Biochemist: The target is a DUF3846 domain-containing protein from Micromonospora.

Target sequence: MTYLVIDPDGALHVRDRPPTLDAINAEVGDGGTDRVPLGVNARGFVNDVGHLAGLPRNVVGSLLLMCCGAAHQPYAGPVVVVGWDRHAWDGVEIRSLPPEVLEALRGLHTDIRTVVDGGVPRDRCDPLWVAQVREAAAFVAAADTPTITIRRGLPT

Starting binder: SLPIIYRERVRDENGNLITLDISRTGEGLYRVRLVVTDDDGNVLDEEYYDAEVSSGPFEWVMHLIIKEVLRIYRAR

Here is the predicted structure of the unmutated complex.
């Protein structure tokens, strides 16, 4: 049983254990989990309050999530990627990453790291893709987190 | 009434549905209506929040508002 964790420094770790909600919570830290929808048979998880708690931005993890269909925004703290079966017969959607998905994600991670380091991947070398990843990396690294003030209001 | 520019729905720990509707009230100013309903559609709770937000990408601002409102609501 396997899932991935990308540390905020960009290192990818393959966990050889069941991807349970408790395991995901332990990976992302205190404050709860935020589910990150992806456009593949996988699901991302990050700390629900990571930006407010001052967790470090995960540039590589954010790029990986965004390349997989996540909303284009910075994500903070560790990034967890698990398998996801939206049609699970037993109602439990969290799965181990299928081997082909795991290998694709490891390859994508390598290529993202290459681009972030200023290079061009051997196989994923489309200049448009490389330029888009570089632009996204600059955005993720530098964008100011919007500030928010919330007050309870009255019905009007 | 103000048009809803963003809507999010989540389940609470009891399985009730929380619906958050965001409307714009001015530059960087938003009103959030939070409504909790049961499976029969009965309103169990209703709260309003006012948000002031610096500029930023629309979807990022919406997600930050939703998360902070939910944090405040769940902490009560």
């Amino acid at each position: 049983m396997t899932y991935l964790v990308i540390d905020p420094d960009g290192a990818l770790h393959v966990r050889d254990r069941p991807p349970t909600l408790d395991a995901i919570n332990a990976e992302v830290g205190d404050g709860g989990t935020d589910r990150v929808p992806l456009g593949v048979n996988a699901r991302g998880f990050v700390n629900d309050v990571g930006h407010l708690a001052g967790l470090p931005r995960n540039v590589v993890g954010s790029l990986l999530l965004m390349c997989c269909g996540a909303a284009h925004q910075p994500y903070a703290g560790p990034v967890v990627v698990v398998g996801w079966d939206r049609h699970a017969w037993d109602g439990v959607e969290i799965r181990s990453l299928p081997p082909e998905v795991l290998e694709a994600l490891r390859g994508l991670h390598t290529d993202i790291r290459t681009v972030v380091d200023g290079g061009v991947p051997r196989d994923r070398c489309d200049p448009l893709w490389v330029a888009q990843v570089r632009e996204a990396a600059a955005f993720v690294a530098a964008a100011d987190t919007p500030t928010i003030t919330i007050r309870r209001g009255l019905p009007t | 009434s103000l048009p809803i520019i963003y809507r999010e729905r989540v389940r609470d720990e009891n399985g009730n549905l929380i619906t958050l509707d965001i409307s714009r009230t001015g530059e960087g100013l938003y009103r959030v209506r939070l409504v909790v309903t049961d499976d029969d559609g009965n309103v169990l709770d209703e709260e309003y929040y006012d948000a002031e937000v610096s500029s930023g990408p629309f979807e990022w601002v919406m997600h930050l508002i939703i998360k902070e409102v939910l944090r405040i609501y769940r902490a009560r």

Structural biologist: Every structure here is a computed model, and every binding outcome is a prediction from those models rather than a measurement.

Biochemist: What happens with V53I+L64F, in the binder's fourth strand and its helix?

Structural biologist: Predicted binding is reduced, and the candidate cannot be placed reliably. In the starting binder, Val53 rests against target Ile148, and Leu64 against target Pro146 and Ile148. Both replacements are larger and may crowd this shared hydrophobic patch.

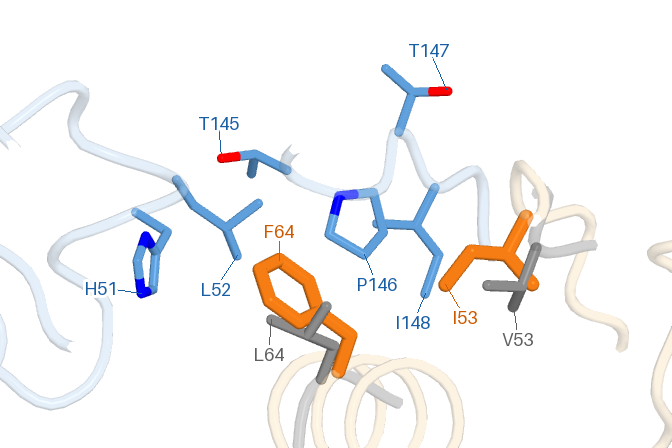
V53I+L64F near target Pro146 and Ile148, with old side chains gray, new ones orange and target residues blue. Each close-up shows one of several predicted models, with close polar atoms joined by dashes; a bond that most other predictions lack is treated as absent in the text.

Biochemist: And P57E+W60S, around the start of the helix?

Structural biologist: A predicted loss, with no dependable binding mode. Binder Pro57 touches target Phe139, while Trp60 covers target Gln73, Pro74 and Asp144 through Pro146. A charged glutamate and a small serine probably leave that surface poorly covered.

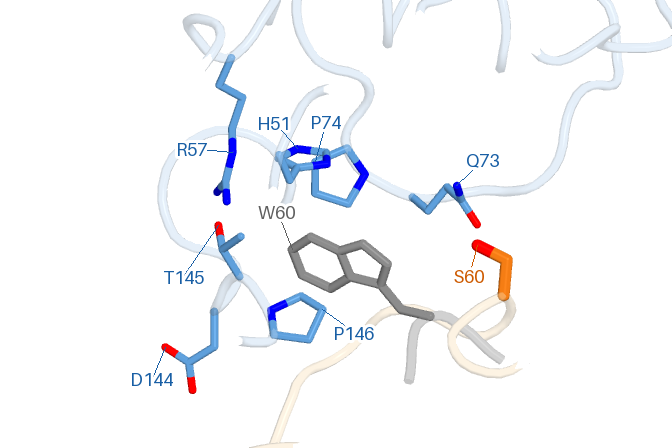
W60S beside target Gln73, Pro74 and Pro146.

Biochemist: How does A51T+V53N fare in the fourth strand?

Structural biologist: It reduces predicted binding and leaves the docking uncertain. The incumbent's Ala51 only grazes target Thr149 and Ile150, while its Val53 meets target Ile148. Polar asparagine seems a poor partner for isoleucine, though threonine could also contribute.

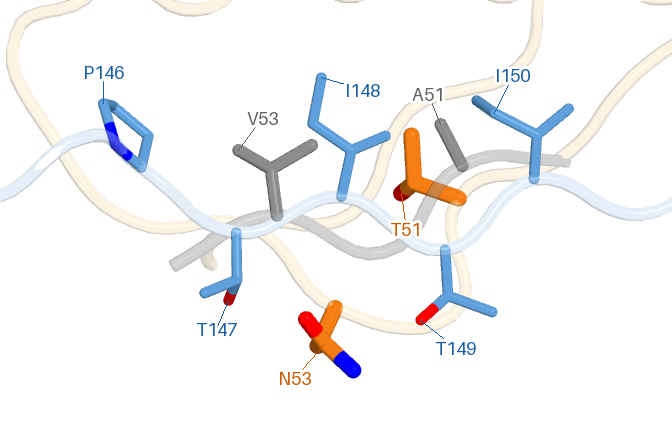
A51T+V53N near target Ile148 to Ile150, with the variant laid onto the earlier design's pose.

Biochemist: What about W60M+E68L, both in the helix?

Structural biologist: Predicted binding improves, making this the incumbent. Binder Met60 keeps tryptophan's contacts with target Pro74 and Pro146 and adds target His51. Where Glu68 touched only target Ile150, Leu68 also reaches target Leu52 and Ile148. Binder Pro57, Leu64 and Ile65 gain contacts with target Ala143, Leu52 and Ile148, respectively. Flexible methionine and uncharged leucine plausibly let the helix settle against a greasy surface, but their shares are inseparable.

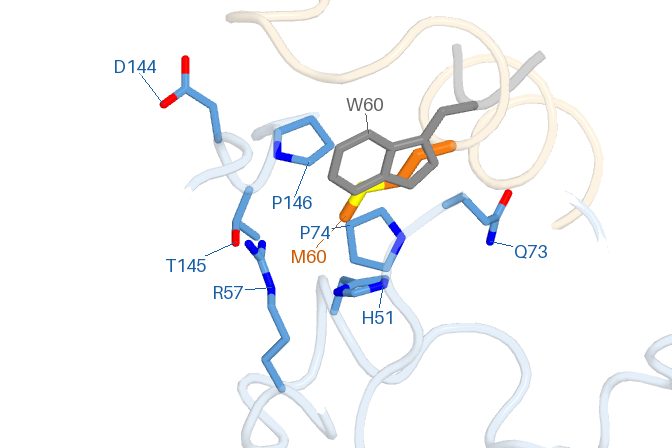
W60M among target His51, Pro74 and Pro146.

Biochemist: Does E52D+M60F, in the strand and helix, alter the prediction?

Structural biologist: Yes, predicted binding is reduced. Binder Asp52 keeps glutamate's backbone hydrogen bond to target Thr149, and Phe60 keeps methionine's partners while adding target Gln73. However, binder Pro57 loses target Ala143, and Leu64 loses target Leu52. A rigid ring may prop the helix away.

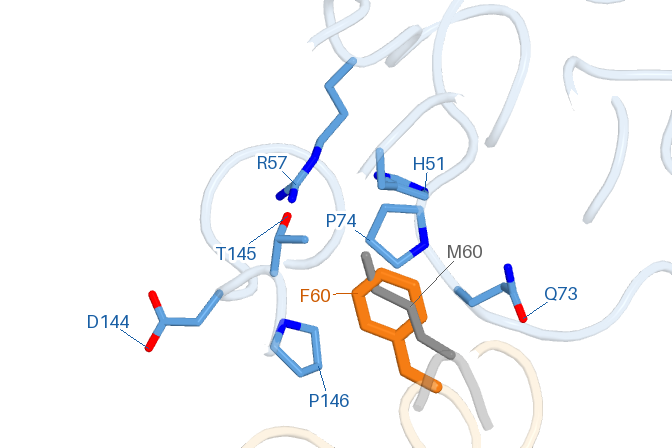
M60F beside target His51, Gln73, Pro74 and Pro146.

Biochemist: Next is Y48F+L68Y, again strand and helix.

Structural biologist: The predicted loss is large, and no trustworthy complex emerges. The incumbent's Tyr48 touches target Gly153 and Pro155, with a backbone bond to Gly153 that phenylalanine could in principle keep. I suspect the bulky, hydroxyl-bearing Tyr68 more, since it must fit among target Leu52, Ile148 and Ile150.

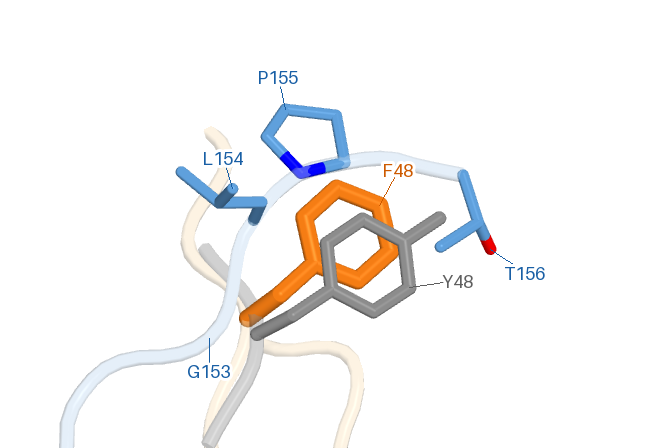
Y48F near target Gly153 to Thr156.

Biochemist: What comes of L20F+I66T, in the second strand and the helix?

Structural biologist: A predicted gain, so both changes are carried forward. Neither binder position contacts the target consistently, before or after. An effect on the binder's own fold is possible, but the contacts don't explain the result.

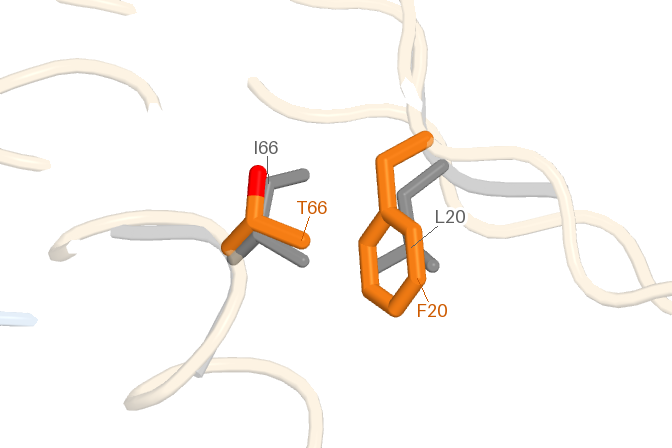
L20F+I66T, with no target residue close enough to draw.

Biochemist: And the helix pair M60F+R71I?

Structural biologist: Predicted binding is greatly reduced, with no reliable placement. The incumbent's Arg71 forms a salt bridge with target Asp48, hydrogen-bonds to the backbone of target Gly31 and leans on target Val49. Isoleucine can make neither polar interaction. Phenylalanine again displaces the binder's Met60 from beside target His51, Pro74 and Pro146, so both changes are suspect.

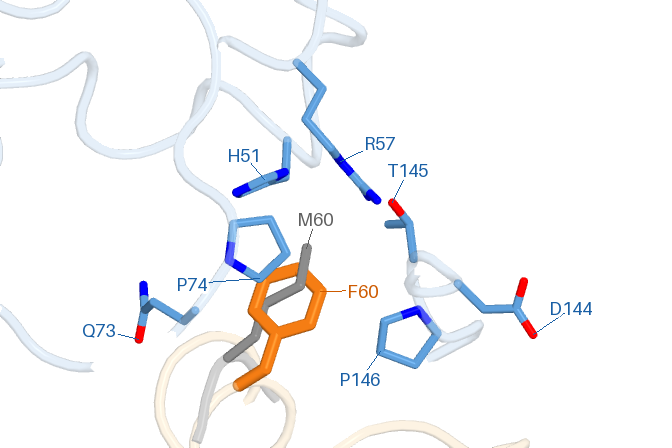
M60F near target His51, Pro74 and Pro146.

Biochemist: How about Y49I+A51S, on one face of the fourth strand?

Structural biologist: That brings a large predicted loss. Binder Tyr49 lies against target Ile150 and Arg152, whereas Ile49 only brushes that strand, and Ser51 stays as marginal as alanine. Binder Glu52 gains a salt bridge to target Arg151, but Glu47 loses its bridge to target Arg152 and Arg31 its hydrogen bond to target Leu154. The broad ring may help seat this end.

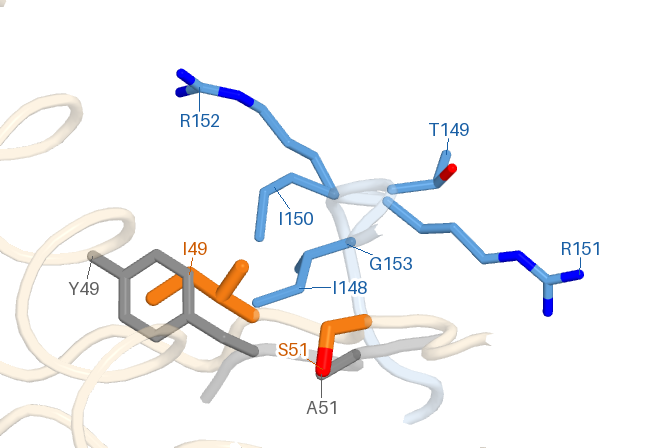
Y49I+A51S along target Ile148 to Gly153.

Biochemist: What does A51G+V53I do in that strand?

Structural biologist: It reduces predicted binding sharply, although both positions keep their partners, with binder Ile53 still on target Ile148. Farther away, binder Pro57 loses target Ala143, Met60 loses its backbone hydrogen bond to target Gln73, and Lys67 fits less closely against target Asp34. Glycine may loosen the strand, or isoleucine may nudge the helix.

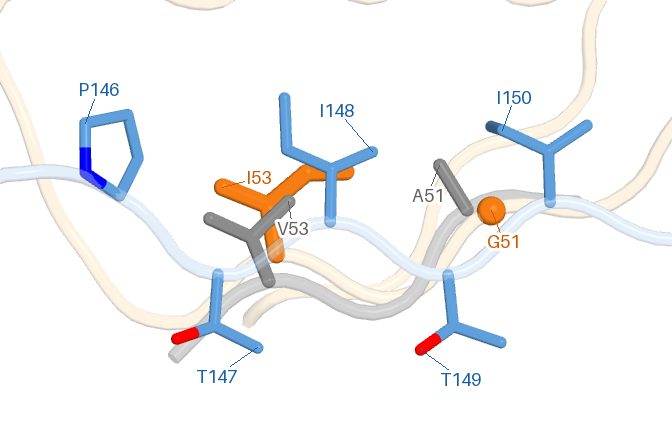
A51G+V53I facing target Ile148 to Ile150.

Biochemist: Suppose we take V53L+L64I, in the strand and helix.

Structural biologist: Predicted binding is much reduced, and the pose becomes uncertain. The incumbent's Val53 and Leu64 converge on target Ile148, with Leu64 also touching target Leu52 and Pro146. Both replacements remain hydrophobic but branch differently, suggesting that shape matters here.

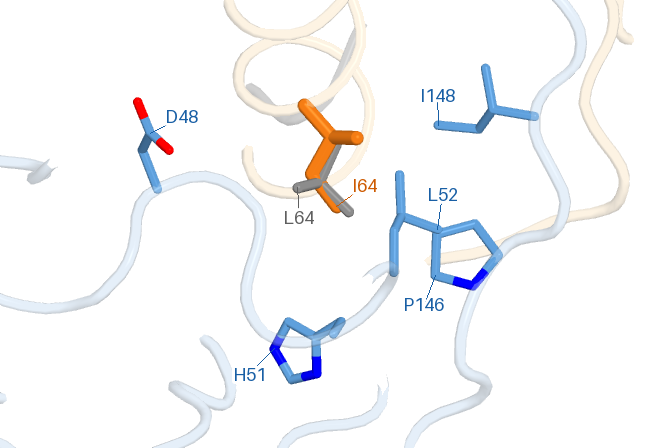
L64I among target Leu52, Pro146 and Ile148.

Biochemist: And A51V+L64Q, in the same two elements?

Structural biologist: A large loss is predicted. Binder Val51 makes fuller contact with target Ile150 than alanine does, but Gln64 only skims target Leu52 and Ile148 and loses target Pro146. A polar amide probably cannot replace leucine in this hydrophobic center.

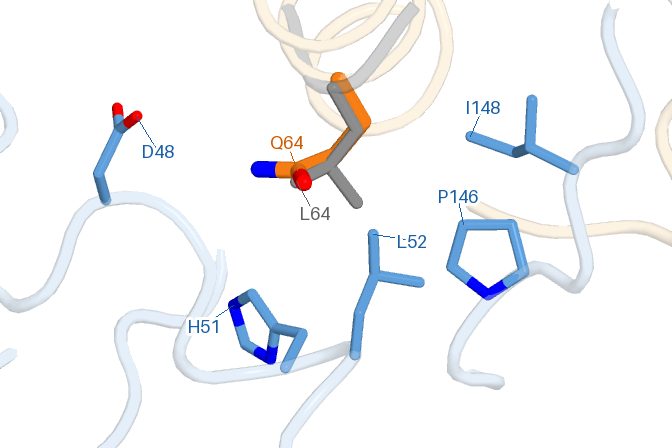
L64Q near target Asp48, His51, Leu52 and Ile148.

Biochemist: What of A51L+S54H, in the fourth strand and the following loop?

Structural biologist: Predicted binding is heavily reduced, without a credible docking. The incumbent's Ser54 hydrogen-bonds to the backbone of target Thr147 through both backbone and side chain. Histidine may not fit that arrangement, and leucine may be crowded where binder Ala51 grazes target Thr149 and Ile150.

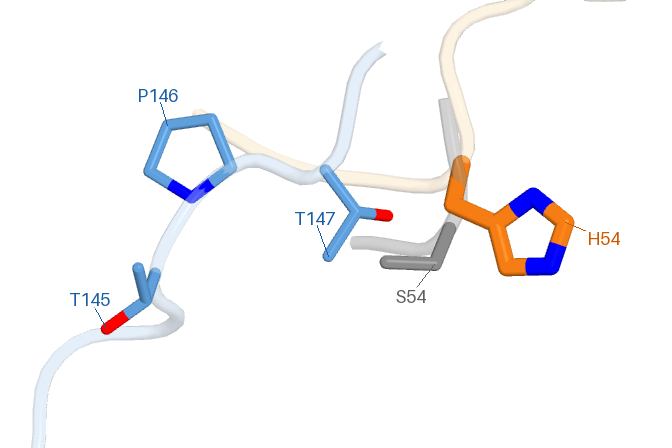
S54H beside target Thr145, Pro146 and Thr147.

Biochemist: Where does R31N+I72E land, in the third strand and late helix?

Structural biologist: It is a predicted loss. Binder Asn31 keeps arginine's hydrogen bond to the backbone of target Leu154 and adds one to target Thr156. But Glu72 largely gives up isoleucine's contact with target Ile150. Putting a charge beside that nonpolar residue likely outweighs the additions.

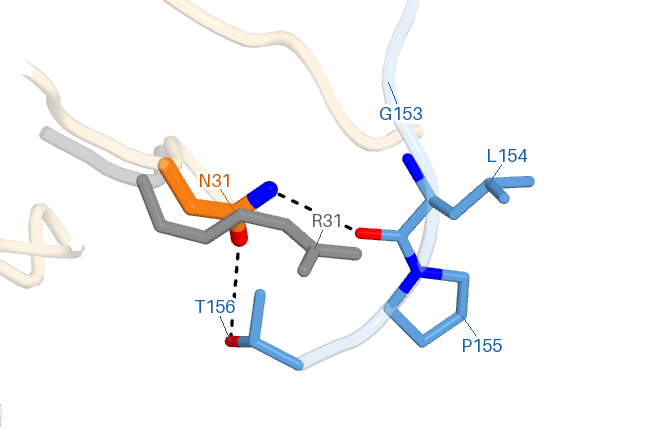
R31N near target Leu154 and Thr156.

Biochemist: How does G56K+K67N do, in the loop and helix?

Structural biologist: Predicted binding is strongly reduced. Binder Lys67 forms salt bridges with target Asp34 and Asp48, where neutral Asn67 offers only hydrogen bonds. Lys56 loses glycine's slight touch on target Asp144, binder Ser55 loses its hydrogen bond there, and Pro57 leaves target Phe139 and Ala143. Lost charge pairing and a disturbed loop could both matter.

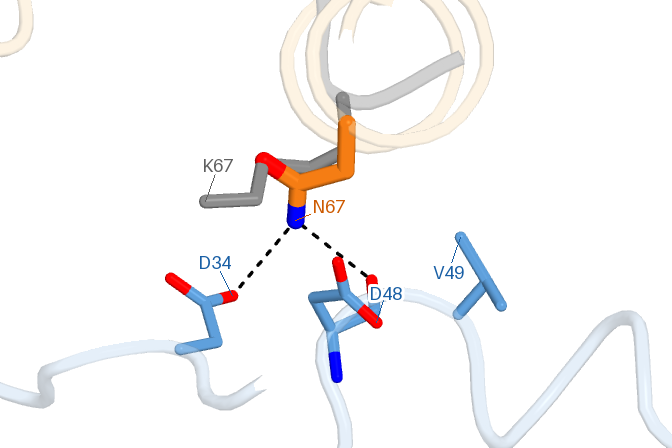
K67N facing target Asp34, Asp48 and Val49.

Biochemist: And D50T+E59H, in the fourth strand and early helix?

Structural biologist: Predicted binding is improved, and this becomes the incumbent. Binder Thr50 keeps aspartate's backbone bond to target Arg151, rests against that residue and adds hydrogen bonds to the backbone of target Gly153, though binder Tyr48 loses some contact nearby. His59, like glutamate, merely grazes target His72 and Gln73. Threonine favors strands and may extend the pairing, but it is not tested alone.

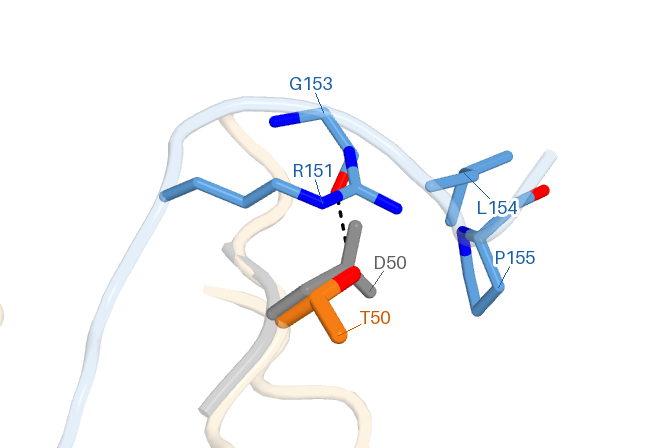
D50T beside target Arg151 and Gly153.

Biochemist: What follows from G56A+R71L, in the loop and helix?

Structural biologist: A large predicted loss. Binder Leu71 abandons arginine's contacts with target Gly31, Asp48 and Val49. Ala56 reaches target Pro146, but binder Ser55 loses target Asp144, and Pro57 loses target Pro74 and Ala143. Taken with the earlier candidates, this suggests the helix needs its charge and the loop may need glycine's flexibility.

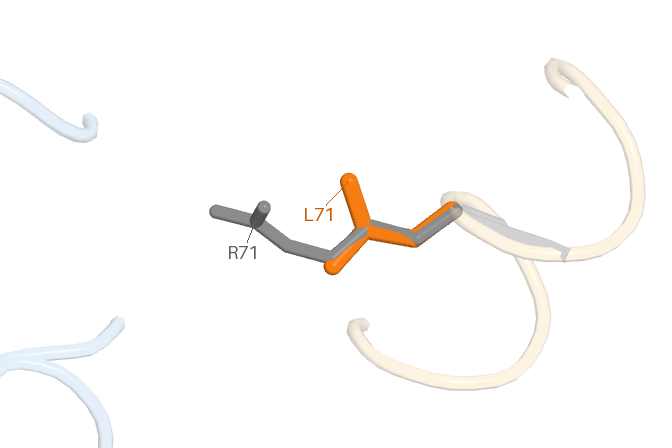
R71L, with the old binder laid onto the new pose and no target residue close enough to draw.

Biochemist: What about E47R+I72V, in the fourth strand and late helix?

Structural biologist: Predicted binding is essentially unchanged, so the incumbent stays. Binder Arg47 loses glutamate's salt bridge to target Arg152, while Val72 keeps isoleucine's contact with target Ile150. The bridge seems dispensable and a smaller nonpolar residue tolerable, unless the effects cancel.

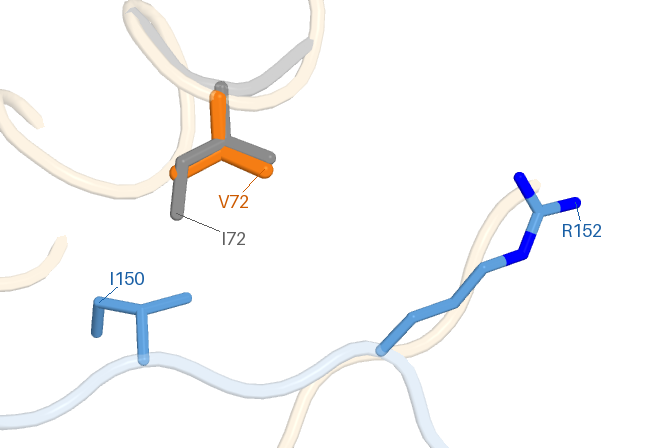
I72V near target Ile150 and Arg152.

Biochemist: And R31F+A51F, in the third and fourth strands?

Structural biologist: They cause a large predicted loss and leave no convincing pose. The incumbent's Arg31 rests on target Leu154, and its Ala51 lightly touches target Thr149 and Ile150. A ring at binder position 51 may obstruct strand pairing, though Phe31 could share the blame.

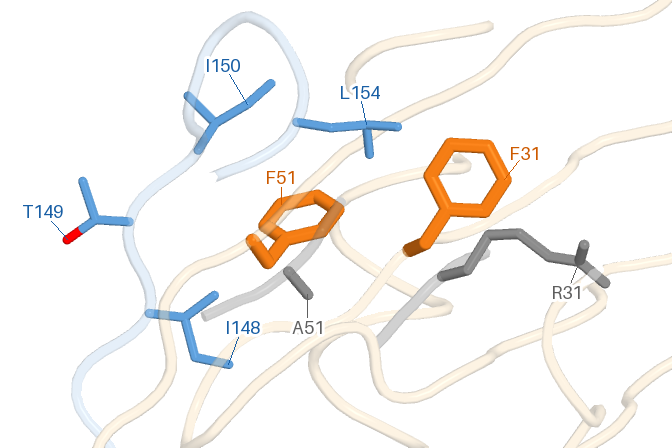
R31F+A51F near target Thr149, Ile150 and Leu154.

Biochemist: Which design comes out best overall?

Structural biologist: The one carrying L20F+D50T+E59H+W60M+I66T+E68L. Its predicted binding is greatly improved over the start, and its modeled interface is confident.

Final binder: SLPIIYRERVRDENGNLITFDISRTGEGLYRVRLVVTDDDGNVLDEEYYTAEVSSGPFHMVMHLITKLVLRIYRAR

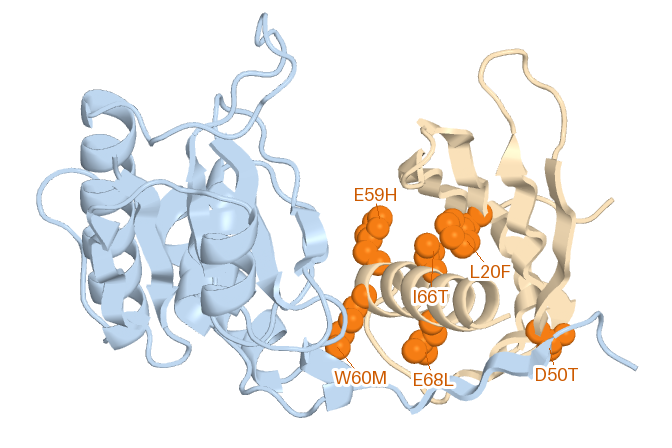
The final complex, with the target pale blue, the binder pale orange and side chains that differ from the start as orange spheres.

Biochemist: So what does this target want from a binder?

Structural biologist: The predictions favor a strand paired along target Thr147 to Gly153, through the backbones of binder Tyr48, Thr50, Glu52 and Ser54, with Tyr49 covering target Ile150 and Arg152. Beside it, they favor aliphatic side chains over target Leu52, Pro146, Ile148 and Ile150: binder Val53, Leu64, Leu68, and isoleucine or valine at 72. Flexible binder Met60 and the Gly56–Pro57 loop suit the area around target Pro74, while positive binder Lys67 and Arg71 complement target Asp34 and Asp48.

They disfavor aromatic rings at binder positions 60, 64 and 68, polar residues in the hydrophobic patch, and removing either of those positive charges. Every candidate replacing binder Ala51, Val53 or Leu64 is a predicted loss, even with similar side chains. Since the changes all come in pairs, these preferences for individual positions remain inferences.